The target was UPF0235 protein COB04_16775 from Gammaproteobacteria, or possibly one domain of it: MSDFFSWHDSDLILNCHIQANAKSTEIIGLHGNAVKIRIAALPSQGKANVALVTHLATEFGVRKNQVSLLSGHTNKRKRFKIDQPQKIPSPLSTLIKIK

The starting design was a minibinder of 94 residues: SLKLYKLLSEEERKEFFRLTKNGEFSSDPAKLKSIKRLLARVAKILEREEGISYVVDAINFSNPEEGQDALRYFAPFFLSSRELAEIGGFDVNQ

Predicted structure:
Amino acid sequence: MSDFFSWHDSDLILNCHIQANAKSTEIIGLHGNAVKIRIAALPSQGKANVALVTHLATEFGVRKNQVSLLSGHTNKRKRFKIDQPQKIPSPLSTLIKIK
Amino acid sequence: SLKLYKLLSEEERKEFFRLTKNGEFSSDPAKLKSIKRLLARVAKILEREEGISYVVDAINFSNPEEGQDALRYFAPFFLSSRELAEIGGFDVNQ
């Protein structure tokens, strides 16, 4: 069992480590027991959180209202819930299977 | 900006400020319920206005650090800079 994700029915829970103020937004891969995500947004937590929700929705093939911030509102370590993801983006696709 | 708009009534804002200034929310279930109710209202408005979905019930208020993180995030949407400086005593809430 992995510490970086879990399934609650069809909804995916991700533990993430966020690096703000990056050159581009991208899902990097595992960083310890979390998914490292670089985000091209200023470190303002409101802007970073909006950018994260938008990016995750696109990458997992869901609408923005299907992505919820569960914890870590001002913290680099954040937990997200993604309702019924339609796909799993690289590089996570080899580690997480829809089902 | 959503700052100081009537996201909460004056009475609710005063209650929120009192409940967070002296650390009382961390030890009293009724105060925690009041804080969650207030945060849920702000979160619902933010979902409509900003498109970010929040799940206030997923915040583990039994862990003071998680509760304080959430308060630090949400309070700027309805408290003035002076009020925010006064609740900056989060260090005393454990």
């Amino acid at each position: 069992m992995s510490d970086f994700f879990s399934w609650h029915d069809s909804d995916l829970i991700l533990n993430c480590h966020i690096q703000a103020n990056a050159k581009s937004t991208e899902i990097i891969g595992l960083h310890g027991n979390a998914v490292k995500i670089r985000i091209a947004a200023l470190p303002s937590q409101g802007k970073a959180n909006v950018a994260l929700v938008t990016h995750l929705a696109t990458e997992f093939g869901v609408r923005k209202n299907q992505v919820s911030l569960l914890s870590g509102h001002t913290n680099k370590r954040k937990r997200f819930k993604i309702d019924q993801p339609q796909k799993i983006p690289s590089p996570l696709s080899t580690l997480i299977k829809i089902k | 900006s959503l700052k100081l708009y009537k996201l909460l009534s004056e009475e609710e804002r005063k209650e929120f400020f009192r409940l967070t200034k002296n650390g009382e929310f961390s030890s009293d279930p009724a105060k925690l319920k009041s804080i969650k109710r207030l945060l849920a209202r702000v979160a619902k408005i933010l979902e409509r206005e900003e498109g970010i979905s929040y799940v206030v019930d997923a915040i583990n208020f039994s862990n003071p650090e998680e509760g304080q993180d959430a308060l630090r995030y949400f309070a700027p949407f309805f408290l003035s800079s002076r009020e925010l400086a006064e609740i900056g005593g989060f260090d005393v809430n454990q």

The site on the target comprised a helical patch around Asn49 and Val50, a strand running through Ser68, Leu69 and Leu70, and the following loop, which carried His73 and Thr74. Every structure and outcome we will look at came from a prediction model, and real binding may differ.

The binder met this site with a loop of its own and its fourth helix. In the loop, Ile52 rested on the target's Asn49 and Val50, Ser53 hydrogen-bonded to the strand, Val55 and Ala58 covered Leu70, and Tyr54 and Ile59 touched His73. From the helix, Asp69 hydrogen-bonded to the target's loop, while Tyr73 and Phe74 leaned against His73. Each candidate carried binder mutations made on the incumbent, the best design up to that point.

## Candidate 1

S62Q was predicted to be harmful. Ser62 sat in a binder loop without lasting contact with the target, yet with the longer glutamine the model could no longer place the binder reliably. The contacts offered no explanation.

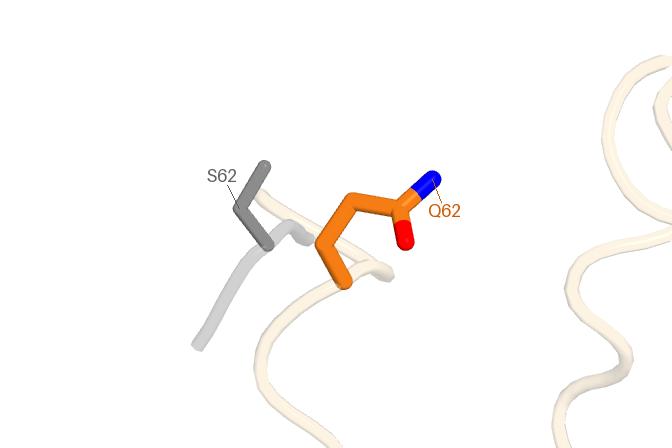
S62Q with no target residue near enough to draw; in these close-ups the old side chain is gray, the new one orange and target residues blue. These views use one predicted model apiece and draw its polar contacts as dashes; only those that persist from model to model count as bonds in the text.

## Candidate 2

S53I/S62Q came out behind in the prediction. The binder's Ser53 had hydrogen-bonded to the target's Ser68, a bond that isoleucine's side chain cannot make. The docking became uncertain, but S62Q alone had already done that, so we could not blame the isoleucine.

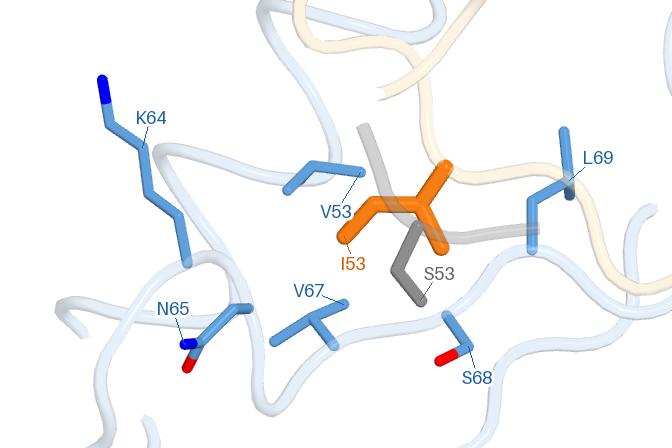
S53I laid onto the earlier pose, near the target's Asn65, Ser68 and Leu69.

## Candidate 3

E47Y was expected to hurt. Glu47, in the binder's third helix, had no regular partner on the target. Trading its charge for an aromatic ring left the complex poorly defined, with no lost side-chain contact to account for it.

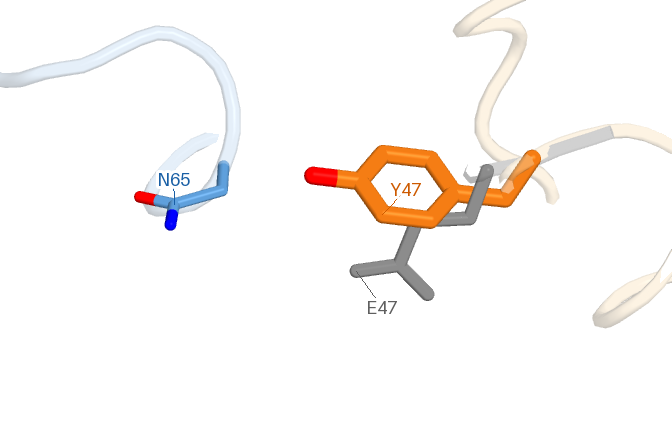
E47Y laid onto the earlier pose, beside the target's Asn65.

## Candidate 4

E15K/S53I/V55R came out behind. It reversed a charge in the binder's second helix, off the interface, and changed two residues facing the target's strand: Ser53 by Ser68 and Val55 by Leu70. No dependable arrangement emerged, and the three effects could not be separated here.

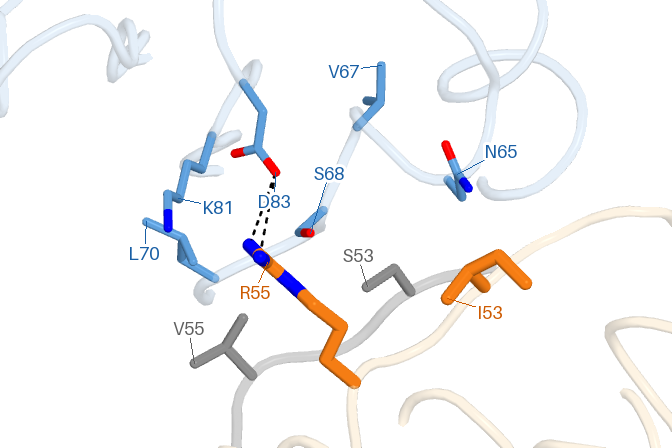
S53I and V55R with target residues including Asn65, Ser68, Leu70 and Lys81.

## Candidate 5

The prediction marked A58L/D69E as harmful. The binder's Ala58 had lain against the target's Leu70, and its Asp69 had hydrogen-bonded to Thr74 and the backbone of His73. Both replacements were longer, and the binder's position became unclear. Leucine may have crowded the strand, or glutamate may have overshot the loop.

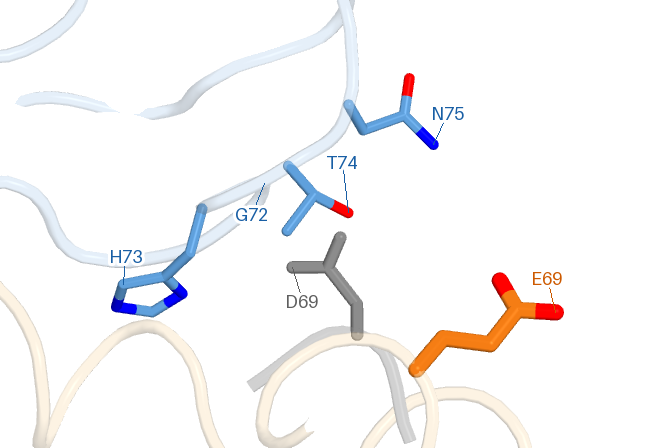
D69E laid onto the earlier pose, against the target's Gly72, His73, Thr74 and Asn75.

## Candidate 6

E47Y/S62Q was also expected to hurt. Neither original residue had held on to the target, and combining the two mutations left the docking unresolved, as each had separately. The starting design remained the incumbent.

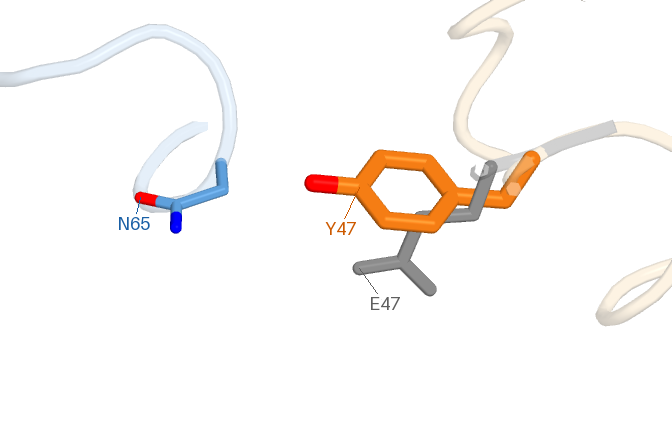
E47Y laid onto the earlier pose, with the target's Asn65.

## Candidate 7

S53I/V55R came out ahead in the prediction and became the incumbent. The binder's Ile53 gave up serine's side-chain hydrogen bond but kept the backbone bond to the target's Leu69, and it lay against both Asn65 and Ser68. Arg55 still covered Leu70, reached Ser68 as well, and added its own backbone bond to Leu69. Elsewhere, the binder's Tyr54 gained a hydrogen bond to the target's Asn49, and Tyr73 met Gly46.

I would infer that the loop had paired more closely with the strand, with larger side chains covering more of it. That apparently outweighed placing arginine near the target's positive Lys81. The two mutations shared the credit. Candidate 4 had differed only by E15K, which had therefore been unfavorable in that setting.

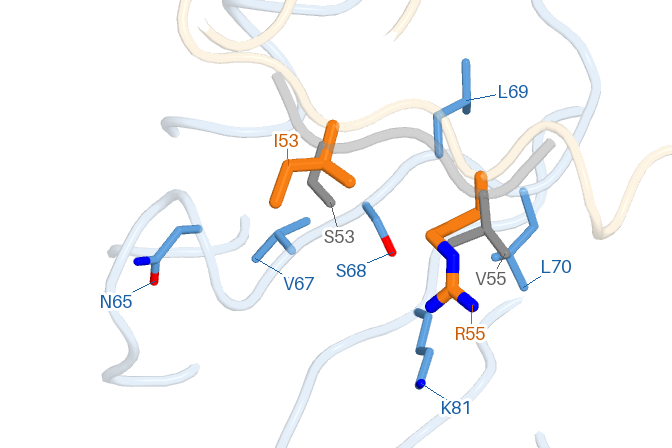
S53I and V55R alongside the target's Asn65, Ser68, Leu69, Leu70 and Lys81.

## Candidate 8

F74M was predicted to be very harmful. The binder's Phe74 had set its ring against the target's His73, and with methionine the model found no convincing complex. A flexible chain was probably a poor substitute for a flat, rigid surface beside the histidine.

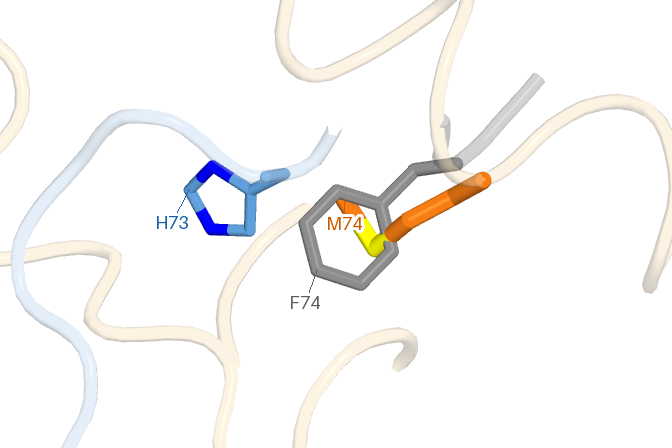
F74M laid onto the earlier pose, next to the target's His73.

## Candidate 9

L4I/E15K/S62Q was predicted to be helpful and was carried forward. These positions, in the binder's first helix, second helix and a loop, had no stable contact with the target before or after, so the interface did not explain the gain. Notice that E15K and S62Q had both hurt earlier. Their effects seemed to depend on the surrounding sequence, and none of the three could be credited alone.

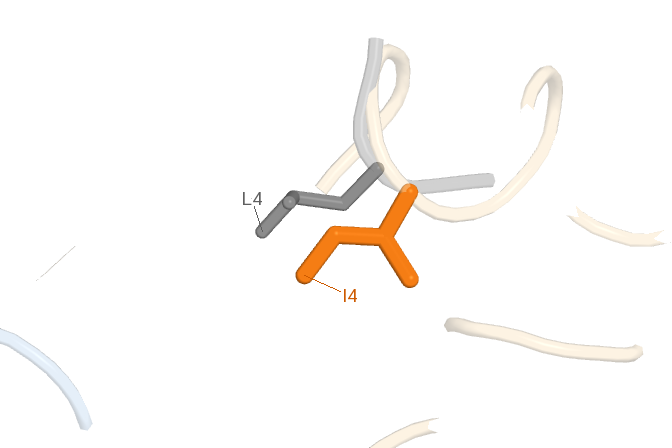
L4I, with no target residue close enough to show.

## Candidate 10

K6E/L32V/L38H came out behind. All three positions, in the binder's first and third helices, stayed clear of the target. The binder's Asp69 gained a hydrogen bond to the target's His73 and its Arg72 reached Thr74, but extra contacts did not make a better design. Replacing a helix leucine with polar histidine, or reversing a charge, may have unsettled the binder itself.

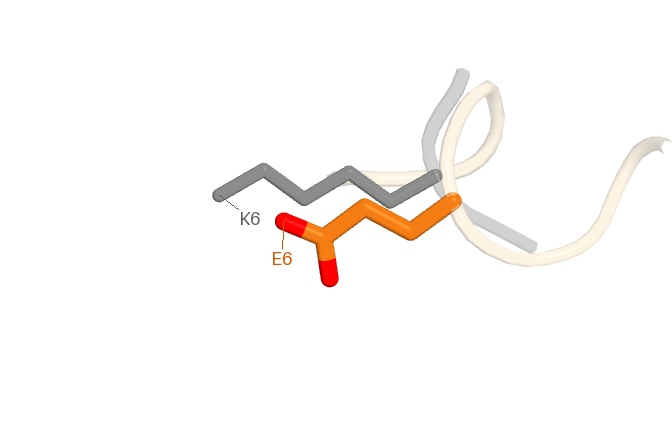
K6E, with no target residue in range.

## Candidate 11

G88P was expected to help, and it joined the incumbent. Neither residue engaged the target from this loop near the binder's C terminus. Proline restricts a backbone that glycine leaves flexible, so stiffening was a plausible reason, though the contacts gave no evidence for it.

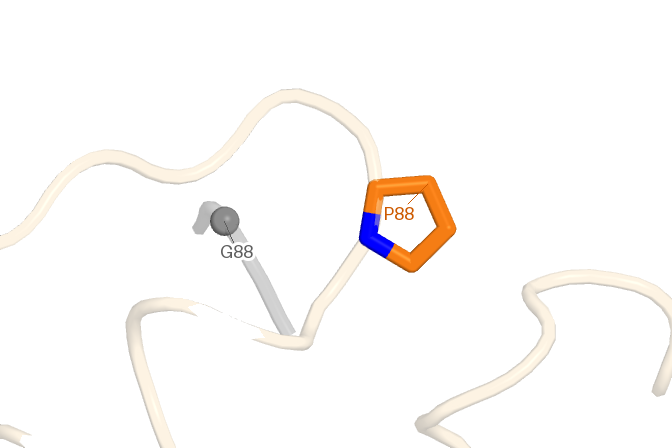
G88P with the old binder laid onto the new pose and no target residue nearby.

## Candidate 12

Y54W/D69E/Y73P fell far behind in the prediction. On the binder, Tyr54 had hydrogen-bonded to the target's Asn49 and touched Leu69 and His73. Asp69 had bonded to the target's backbone from His73 to Asn75, and Tyr73 had spanned Gln45, Gly46, His73 and Thr74.

With all three replaced, the binder had no clear placement. Tryptophan lacks the hydroxyl, glutamate moves the charge outward, and proline removes the aromatic ring and tends to break helices. Any of these could have been responsible.

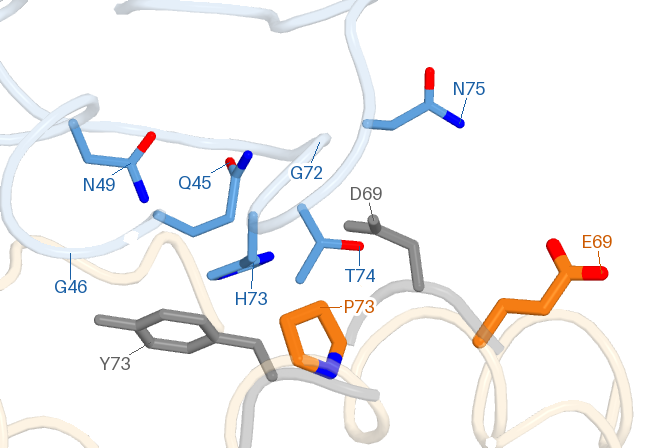
Y73P and D69E laid onto the earlier pose, near the target's Gln45, Gly46, His73 and Thr74.

## Candidate 13

L32V was predicted to be harmless but no improvement, and it was not kept. Neither leucine nor valine reached the target from the binder's third helix, although the binder's Arg72 again touched the target's Thr74. This suggested that candidate 10 had suffered from its other mutations or from the combination.

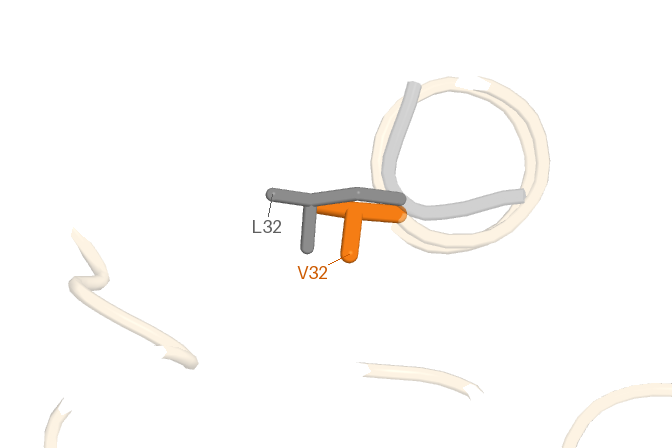
L32V, with no target residue near enough to appear.

## Candidate 14

I53K/R55G was expected to hurt badly. Both binder positions kept their backbone bonds to the target's Leu69, and Lys53 stayed against Ser68 and bonded to the backbone of Asn65. Glycine, however, surrendered arginine's contacts with Ser68 and Leu70.

The losses spread: the binder's Ile52 left the target's Val53, Tyr54 lost its bond to Asn49, and Tyr73 left Gln45, despite a new bond from Asp69 to His73. Backbone pairing apparently needed suitable side chains to support it.

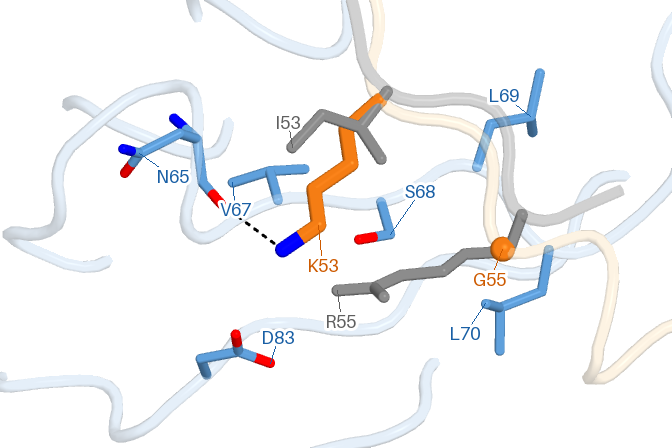
I53K and R55G with the target's Asn65, Ser68, Leu69 and Leu70.

## Candidate 15

G51Q/R55L came out far behind. The binder's Gly51 had only grazed the target's Lys64, while Arg55 had lain across Ser68 and Leu70. Leucine removed the like-charge pairing with Lys81, yet the model could not settle on a complex. Perhaps the loop needed glycine's freedom to turn, or leucine fitted the strand less well than arginine.

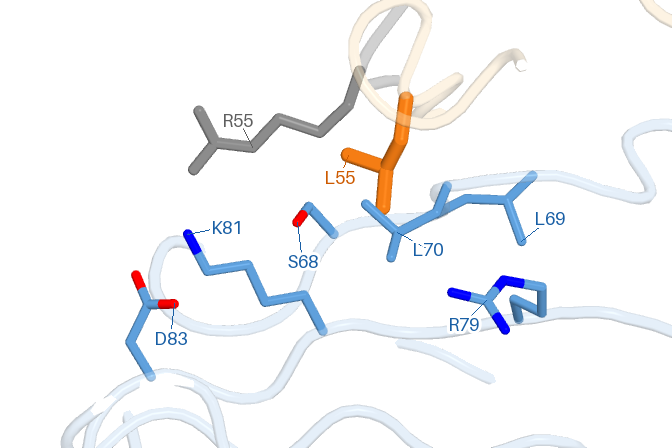
R55L laid onto the earlier pose, near the target's Ser68, Leu70, Arg79 and Lys81.

## Candidate 16

T20I was predicted to be strongly harmful. This position in the binder's second helix had no persistent target contact with either residue, but the binder's Tyr54 lost its hydrogen bond to the target's Asn49. The effect was presumably indirect, and the contacts did not show how it travelled.

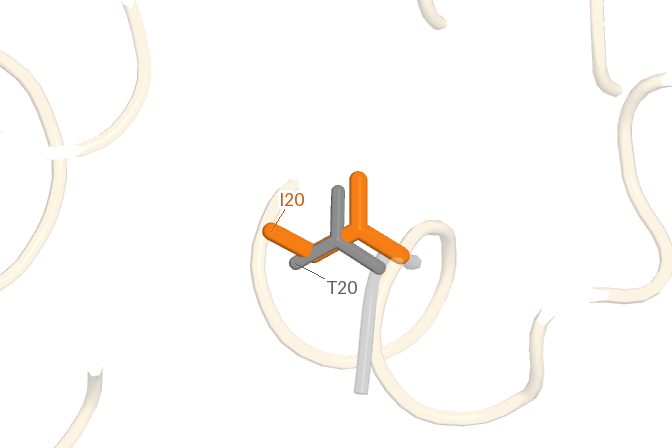
T20I, with no target residue within drawing distance.

## Candidate 17

R55A/D69S was expected to hurt a great deal. It shortened binder side chains at both main points of attachment, and the docking became unreliable. Alanine could cover little of the target's Ser68 and Leu70, and serine probably could not replace aspartate's hydrogen bonds along His73, Thr74 and Asn75. Their separate costs remained unknown.

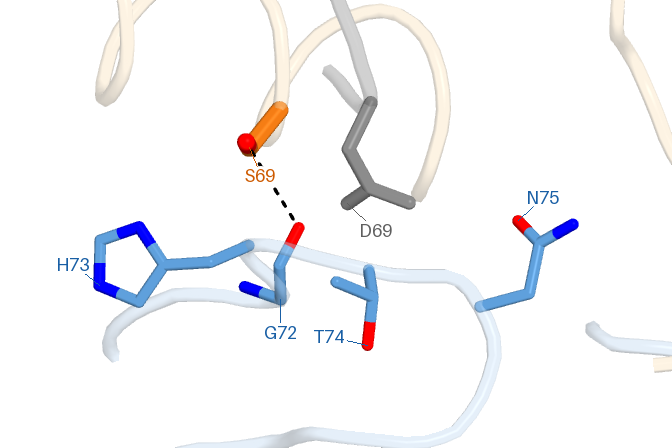
D69S facing the target's Gly72, His73, Thr74 and Asn75.

## Candidate 18

E47Y came out ahead in the prediction and entered the incumbent. Where glutamate had lacked a partner, the binder's Tyr47 just brushed the target's Asn65, and its Arg72 rested on Thr74. These modest additions hardly explained the gain, especially as the Arg72 contact had appeared before without benefit. The same mutation had hurt the starting design, so its value evidently depended on changes made since.

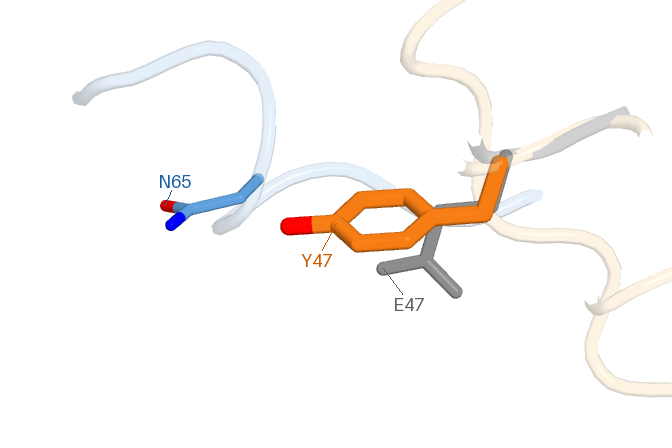
E47Y beside the target's Asn65.

## Candidate 19

E50V was predicted to be severely harmful. Glu50, in the binder's third helix, had formed a salt bridge with the target's Lys47. Valine could not pair with that charge, and the model lost confidence in the complex. The salt bridge was probably an important anchor, although valine also suits helices less well.

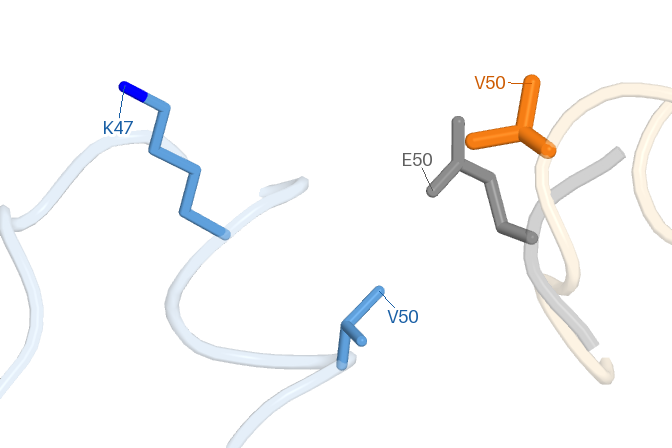
E50V near the target's Lys47 and Val50.

## The resulting design

Candidate 18 was the best overall, coming out far ahead of the start with a confidently predicted interface. It carried L4I/E15K/E47Y/S53I/V55R/S62Q/G88P.

Its sequence was: SLKIYKLLSEEERKKFFRLTKNGEFSSDPAKLKSIKRLLARVAKILYREEGIIYRVDAINFQNPEEGQDALRYFAPFFLSSRELAEIPGFDVNQ

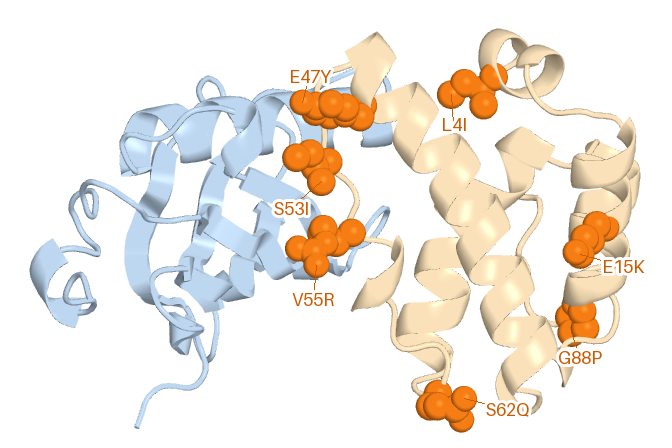
The final complex, with the target pale blue, the binder pale orange and side chains that differ from the start as orange spheres.

So what did this target want? Along its strand, the predictions favored backbone pairing with Leu69, supported by substantial side chains: isoleucine at binder position 53 and arginine at 55, with small Ala58 beside the target's Leu70. At its helical patch, they favored an acidic Glu50 opposite Lys47, a hydrophobic Ile52 against Val50 and Val53, and Tyr54 hydrogen-bonding to Asn49. At its loop, they favored the binder's short, acidic Asp69 bonding to the backbone and Thr74, with Tyr54, Ile59, Tyr73 and Phe74 gathered around His73.

The clearest things to avoid, each tested alone, were valine at binder position 50, methionine at 74 and isoleucine at 20. Candidates that replaced Arg55 or Asp69 also fared poorly, though always with other mutations present. Away from the interface, the predictions favored judging each mutation in its current sequence, since the same change could hurt one design and help another.